Scientist: What surface does this minibinder cover? The target is a DUF3303 domain-containing protein from Nitrososphaerota.

Target: MAQDSGYFLFSVTAVHSPESCPLNNNDSKQIFLHLDSKIKKNLKTFDIKRLVEFYVSVLEHQWTLIFEAKNAHDIEKLCIEIGMSKYNTIKIVPLNRFDIVIKKLRTEQKQALES

Starting binder: SRTIRLRLTPEEAYDFVRRYFPGLDDDDRRLARRFLRDVADEERRGDVTLYVELTENDDGTARLVLVFVQDDGLGNIEIQYLQIDAPRDAFDLQ

The predicted pose of the binder on its target:
């Protein structure tokens, strides 16, 4: 299985305080309401292939997004531009597909047994 | 607008915030302190870099971004960052 031309998956976790939650802060709420449209409008500008998923955990005051992009810094710039970072601490983590990781581990195990 | 980027240790970054943002409100100061403590305590999984990015906007406000980067030398890069927006009376840039 091959990755597309230098694009990889990244998770973005955005964590906010209860006081900064869209449910409790009107400015945060306005930012939240426009996130999806702002992300879609800015993907090309920051050389990000796509937004794969966007999930919200109300109880943990946390958003989780998955992007397909060339690097974490392009995602960082996007998040700052669209206002997501005003009320959230952001963590951007590179991801590997499970099927690729497990295939590599199984191959290494087989090779070790054959030596 | 102008952006300055400094590579600092967590301790130096905290001192930078205290020195150049003396008027930061208490919540933002506590958030910055917590962020810097958390990244200083994080398990090191490779080469770590902390940046302090400062942008002065045309309206006189400032944006402070504390950026923590871990690079495992195998192509995996993680970023954690905190953005603080501050009014003109909260900071003192020489």
């Amino acid at each position: 299985m091959a990755q597309d031309s230098g694009y990889f998956l990244f998770s973005v976790t955005a964590v906010h305080s209860p006081e900064s939650c869209p449910l409790n802060n009107n400015d945060s709420k306005q930012i939240f309401l426009h996130l999806d449209s702002k992300i879609k409008k800015n993907l090309k500008t920051f050389d990000i292939k796509r937004l794969v998923e966007f999930y919200v955990s109300v109880l943990e005051h946390q958003w989780t997004l998955i992007f397909e992009a060339k690097n974490a810094h392009d995602i960082e710039k996007l998040c700052i531009e669209i206002g997501m970072s005003k009320y959230n601490t952001i963590k951007i983590v590179p991801l590997n597909r499970f099927d690729i990781v497990i295939k590599k581990l199984r191959t290494e195990q087989k090779q070790a047994l054959e030596s | 607008s102008r952006t300055i980027r400094l590579r600092l240790t967590p301790e130096e970054a905290y001192d930078f915030v205290r020195r150049y943002f003396p008027g930061l409100d208490d919540d933002d100061r506590r958030l910055a302190r917590r962020f810097l403590r958390d990244v200083a305590d994080e398990e090191r999984r490779g080469d770590v870099t902390l940046y302090v990015e400062l942008t002065e906007n045309d309206d006189g406000t400032a944006r402070l971004v504390l950026v923590f980067v871990q690079d495992d030398g195998l192509g995996n890069i993680e970023i954690q960052y905190l953005q603080i927006d501050a009014p003109r009376d909260a900071f003192d840039l020489q």

Colleague: An exposed strand edge and the helix beside it. The binder's fourth strand pairs with that edge, with backbone hydrogen bonds from its Ile79 and Tyr81 to the target's Ile92 and Ile90. All structures and outcomes here are computed, not measured, and may be mistaken.

Scientist: The binder's Asp85, on that fourth strand, grazes the target's Lys86. Any binding benefit from phenylalanine in its place?

Colleague: None. It's a predicted liability, with no reliable bound arrangement. Losing a negative charge near the lysine may be the cost.

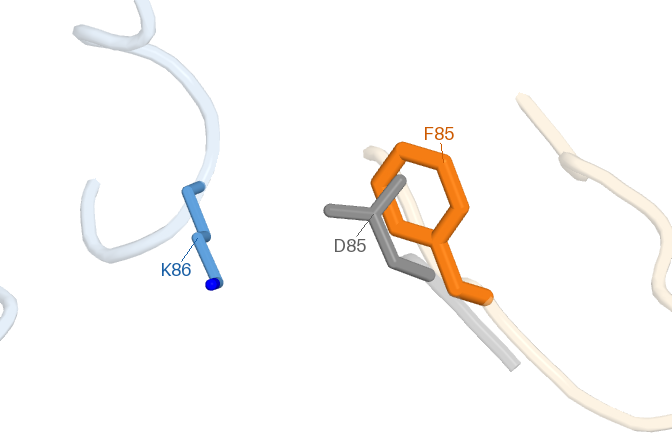
Phenylalanine in place of Asp85 near the target's Lys86, with the old side chain gray, the new one orange and target residues blue. Here and below, any dashes link polar atoms that lie close in one sampled model; the text follows the consensus of the predictions, so the two can differ.

Scientist: Besides pairing with Ile92, the binder's Ile79 rests against it and the target's Ala72 and His73. Is proline in place of Ile79 a gain, a loss or neutral?

Colleague: A predicted loss, and the binder's position becomes uncertain. Proline lacks a backbone amide hydrogen, so it probably disrupts the strand pairing.

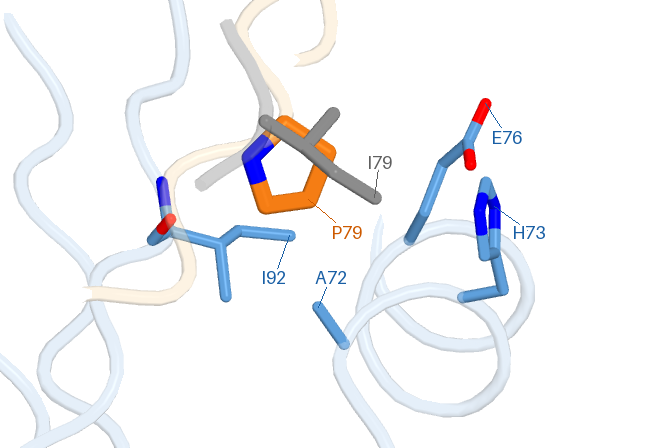
Proline in place of Ile79, with the target's Ala72, His73, Glu76 and Ile92.

Scientist: And proline in place of Asp85, by the target's Lys86: better, worse or a tie?

Colleague: Worse in the prediction, again without a dependable complex. Both replacements remove the acid, which suggests its charge matters.

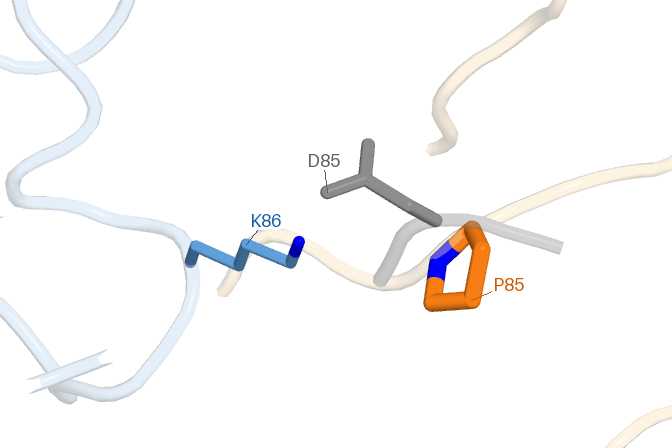
Proline in place of Asp85, near the target's Lys86.

Scientist: Arg63, on the binder's third strand, lies against the target's Ile80. Does glutamate in its place help?

Colleague: No, it's expected to hurt, and no clear docking emerges. A shorter, acidic side chain may cover that hydrophobic residue poorly.

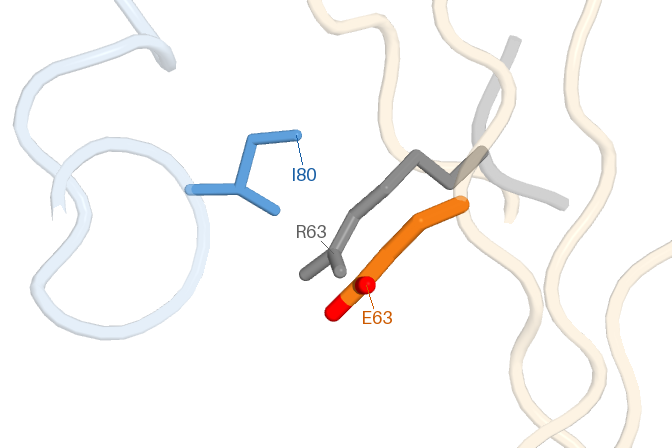
Glutamate in place of Arg63, with the target's Ile80.

Scientist: On the same strand, Val67 just brushes the target's Glu76. How would you label glutamate in place of Val67?

Colleague: A large predicted gain, making it the best design so far. Glu67 sits near Glu76, a like charge, so that contact doesn't explain it. Elsewhere, the binder's Glu78 gains a salt bridge to the target's Lys91, its Glu53 is no longer close to Glu76, and its Ile79 stops packing against Ile92. A shift in seating may be responsible.

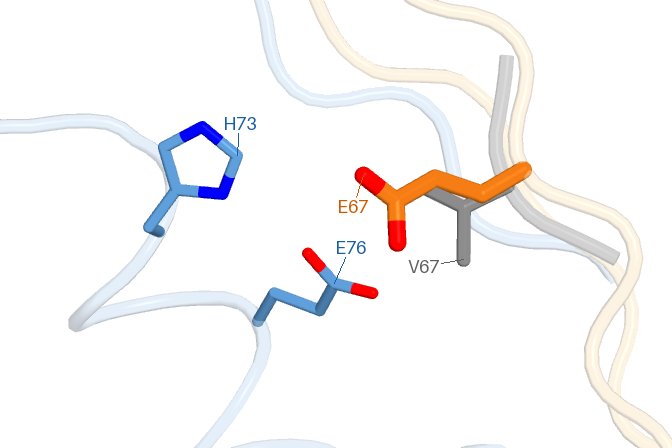
Glutamate in place of Val67, with the target's His73 and Glu76.

Scientist: The binder's Glu78 now has that salt bridge and leans on the target's Lys91 and Val93. Better, worse or tied with proline in its place?

Colleague: Far worse, as modelled, with no trustworthy placement. Proline removes the charge and probably distorts the pairing strand.

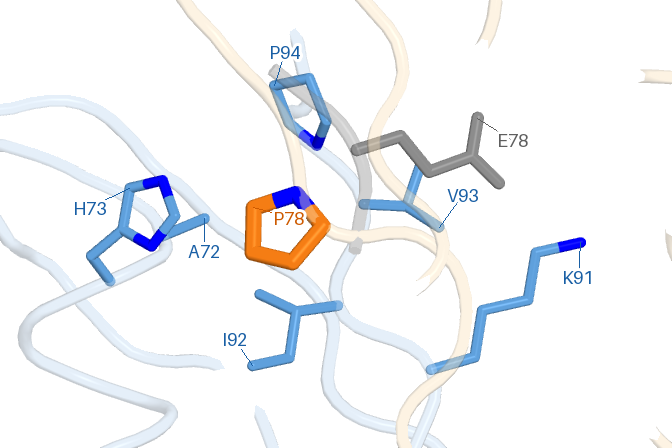
Proline in place of Glu78, with target residues including Lys91 and Val93.

Scientist: Glu42, in the binder's second helix, also forms a salt bridge with Lys91, and its Gln83 touches the target's Ser85. Any benefit from leucine in place of Glu42 with glutamate in place of Gln83?

Colleague: None. It's a large predicted liability, and the complex is uncertain. The lost salt bridge or the new charge could be responsible, but the mutations can't be separated.

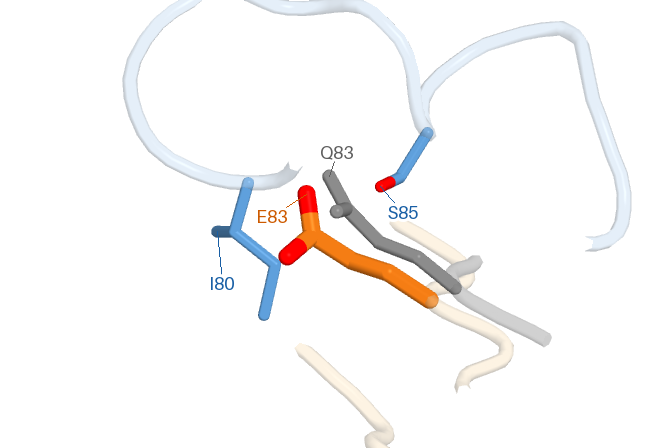
Glutamate in place of Gln83, with the target's Ile80 and Ser85.

Scientist: The binder's Glu67 still faces the target's acidic Glu76. Gain, loss or neutral for arginine in place of Glu67?

Colleague: A large computed loss. Arg67 packs against Glu76 and forms a salt bridge with it, while the binder's Phe35 loses the target's Thr89. The contacts don't account for so large a drop, and an attractive charge pair evidently guarantees little. Glu67 stays.

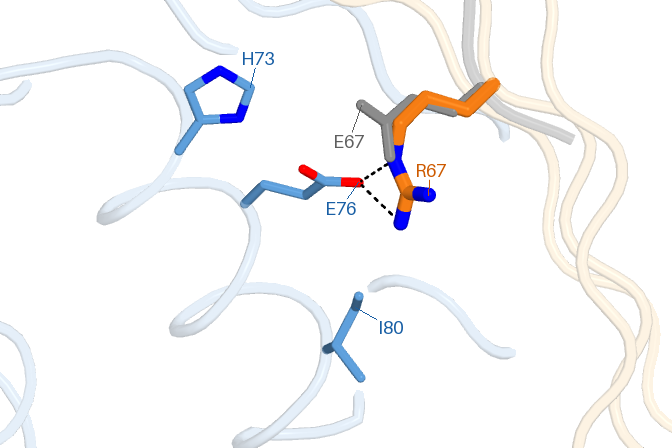
Arginine in place of Glu67, with the target's His73, Glu76 and Ile80.

Scientist: Leu82, on the binder's pairing strand, hardly reaches the target's Thr89. How would you tag isoleucine in its place?

Colleague: Better, by prediction, and it's carried forward. Ile82 sits firmly against Thr89. Isoleucine branches close to the backbone, which suits strands and probably puts its bulk nearer the threonine.

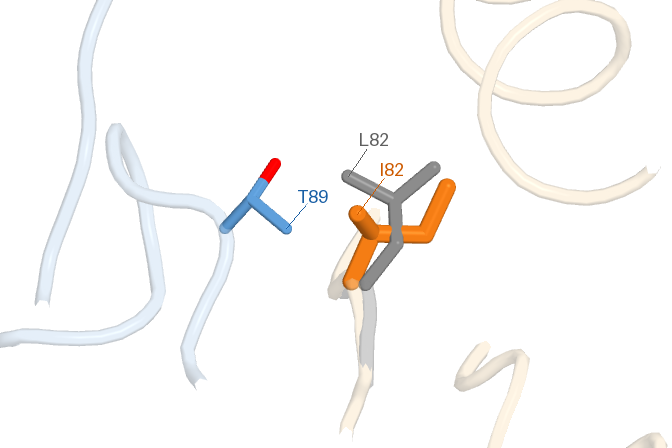
Isoleucine in place of Leu82, with the target's Thr89.

Scientist: The binder's Arg63 rests on Ile80, while its loop residue Leu74 has no lasting target contact. Any benefit from tyrosine in place of Arg63 with phenylalanine in place of Leu74?

Colleague: Yes, a predicted benefit, and both join the best design so far. Tyr63 still covers Ile80, and Phe74 reaches the target's Asn96, Ile100, Val101 and Lys104. The binder's Asp72 now touches the target's Pro94 and hydrogen-bonds to Asn96, though its Glu53 is near Glu76 again and its Glu78 packs less against Lys91. Both rings plausibly bury nonpolar surface, but neither can be credited alone.

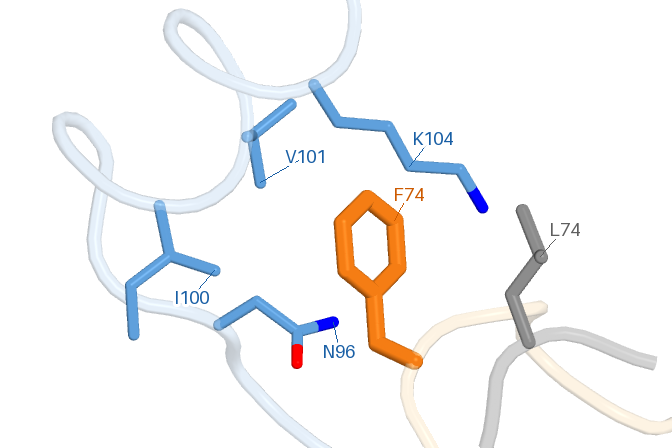
Phenylalanine in place of Leu74, with the target's Asn96, Ile100, Val101 and Lys104.

Scientist: Ile4, on the binder's first strand, makes no regular contact with the target. What label for valine in its place?

Colleague: Neutral in the prediction. Valine makes none either, as fits a conservative change away from the interface. Ile4 stays.

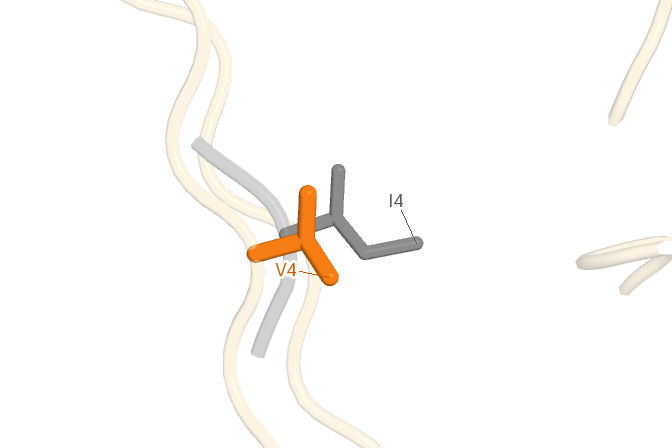
Valine in place of Ile4, with no target residue close enough to show.

Scientist: The binder's Asp72 meets Pro94 and Asn96, and its Ile79 lies against Ala72, His73 and Glu76 while pairing with Ile92. Better, worse or tied with valine in place of Asp72 and aspartate in place of Ile79?

Colleague: Predicted to be far worse, with no convincing complex. Valine can't make the side-chain hydrogen bond, and aspartate would put charge in a packed site near Glu76. Either could do the damage.

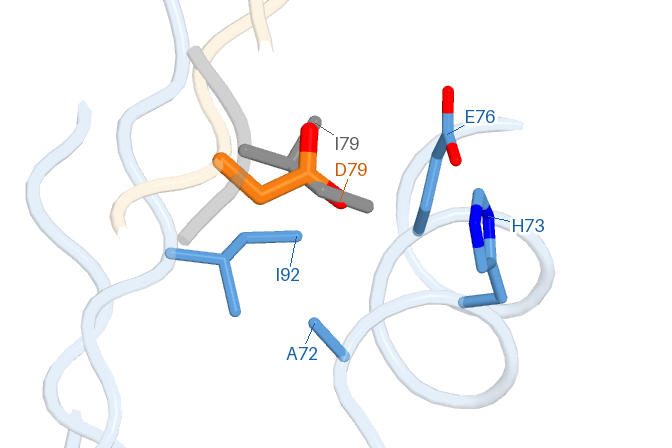
Aspartate in place of Ile79, with the target's Ala72, His73, Glu76 and Ile92.

Scientist: In the binder's loop, Gly73 makes a backbone hydrogen bond to the target's Lys104, and Phe74 covers the patch around Val101. Any benefit from tryptophan in place of Gly73 with asparagine in place of Phe74?

Colleague: None, it's a modelled liability. Trp73 only skims Lys104, Asn74 only skims Asn96, and the binder's Asp72 loses its hydrogen bond. The loop may need glycine's flexibility, phenylalanine's ring, or both.

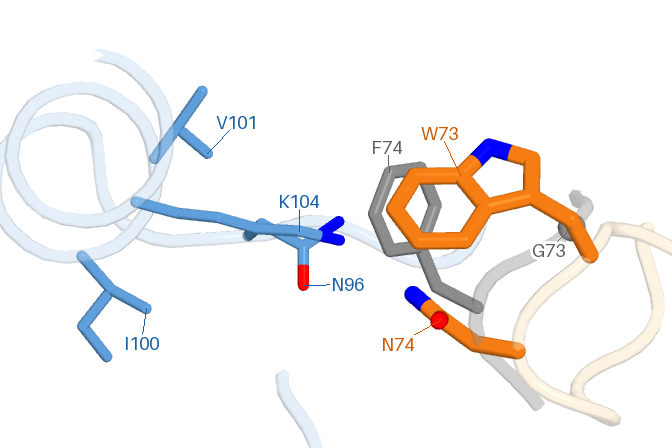
Tryptophan in place of Gly73 and asparagine in place of Phe74, with the target's Asn96, Ile100, Val101 and Lys104.

Scientist: By now the binder's Glu42 has no persistent target contact. Gain, loss or neutral for alanine in its place?

Colleague: A predicted gain, and the new best design so far. Ala42 has no steady contact either, but along the same helix Asp27 hydrogen-bonds to the target's Ser20 and touches its Tyr87, while Arg30 hydrogen-bonds to its Ser17. Alanine favors helices and may help this one settle, an indirect effect.

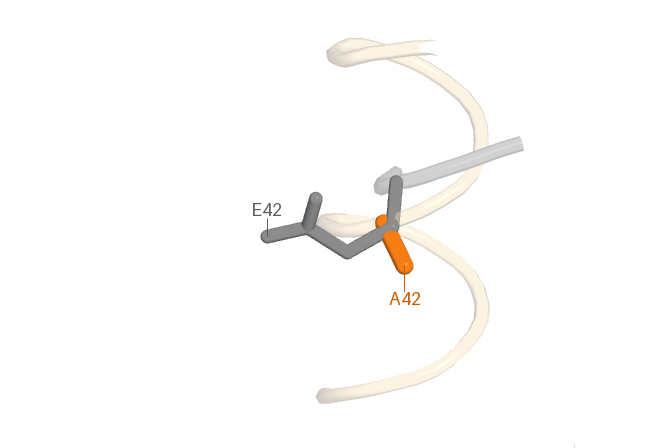
Alanine in place of Glu42, with no target residue close enough to show.

Scientist: The binder's loop residue Asn76 nestles against the target's Phe8 and Pro94, and its Ile82 against Thr89. Your tag for alanine in place of Asn76 with threonine in place of Ile82?

Colleague: Worse, as computed. Ala76 keeps both neighbors, but Thr82 scarcely meets Thr89. The binder's Arg34 loses the target's Val15, while its Glu78 picks up Pro94. Thinner packing at 82 may contribute, though so may losing the asparagine.

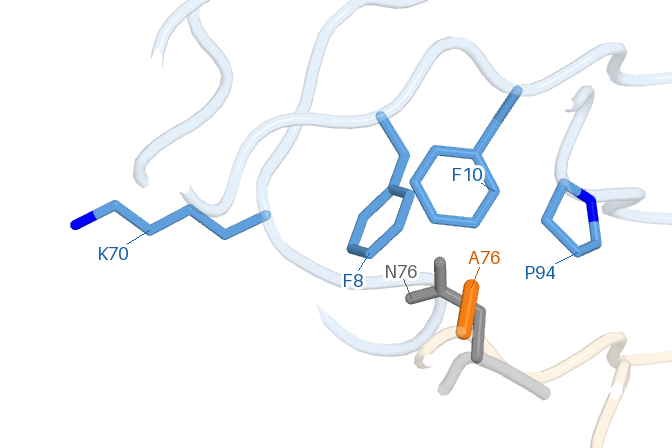
Alanine in place of Asn76, with the target's Phe8, Phe10, Lys70 and Pro94.

Scientist: The binder's Phe74 contacts Asn96, Val101 and Lys104, and its Gln80 lies across Thr89 and Lys91. Any benefit from aspartate in place of each?

Colleague: None, and the predicted cost is large. Asp74 has only a glancing contact with Lys104, and Asp80 keeps only Lys91. The hydrogen bonds from the binder's Asp27, Asp72 and Gly73 disappear. Even near lysines, short acids seem a poor exchange for packing, though the blame can't be divided.

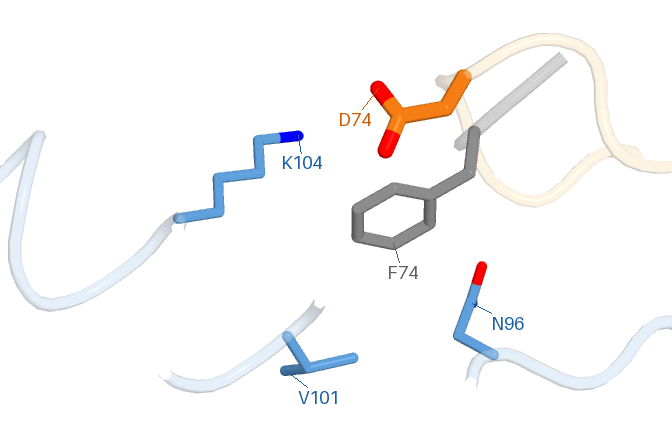
Aspartate in place of Phe74, with the target's Asn96, Val101 and Lys104.

Scientist: How would you label valine in place of the binder's Asn76, beside the target's Phe8 and Pro94?

Colleague: A large predicted loss. Val76 keeps both contacts and adds the target's Phe10, so lost packing isn't the explanation. Asparagine tolerates loop conformations that valine and alanine favor less, which could fit both variants.

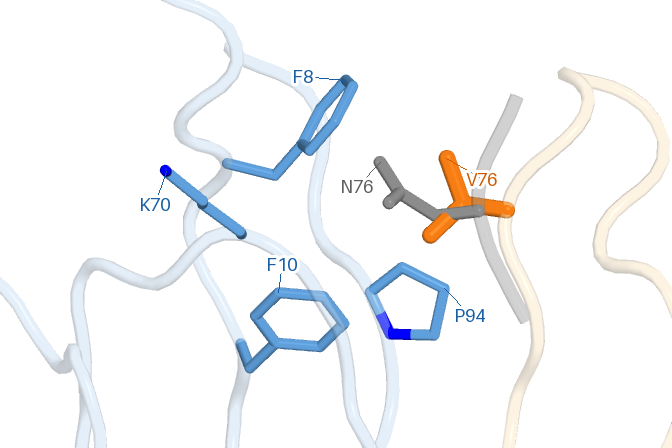
Valine in place of Asn76, with the target's Phe8, Phe10, Lys70 and Pro94.

Scientist: Which design comes out best overall?

Colleague: The one carrying Ala42, Tyr63, Glu67, Phe74 and Ile82. It's predicted to bind far better than the start, with a confidently modelled interface.

Final binder: SRTIRLRLTPEEAYDFVRRYFPGLDDDDRRLARRFLRDVADAERRGDVTLYVELTENDDGTAYLVLEFVQDDGFGNIEIQYIQIDAPRDAFDLQ

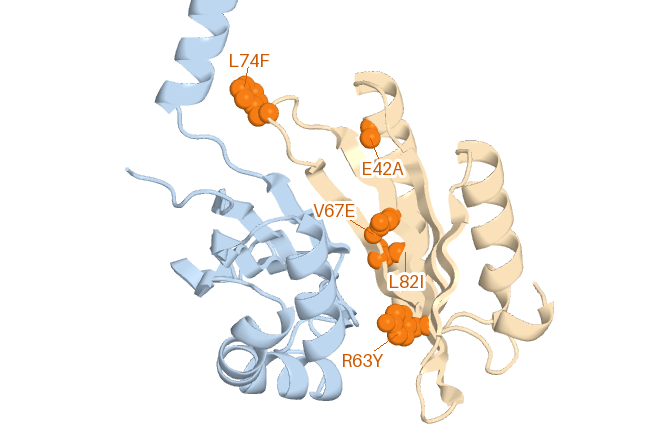
The final complex, with the target pale blue, the binder pale orange and side chains that differ from the start as orange spheres.

Scientist: So what does this target want from a binder?

Colleague: The predictions favor an intact strand paired with the target's Ile90 and Ile92. Along it, the binder has hydrophobic Ile79 against Ala72 and His73, Tyr81 against Ile80 and Ser85, and branched Ile82 against Thr89. Acids at binder positions 78 and 85 meet the target's Lys91 and Lys86.

Around that strand, they favor glutamate at binder position 67 despite the nearby like charge, and aromatic rings at 63 and 74, supported as a pair, over the target's Ile80 and Val101. The binder's loop does best with Asp72, Gly73 and Asn76 retained, and Ala42 seems to help its helix reach the target's Ser17 and Ser20.

They argue against proline in the pairing strand, short acids at packing positions, arginine at 67 and valine at 76. An extra salt bridge or hydrophobic contact can still accompany weaker predicted binding.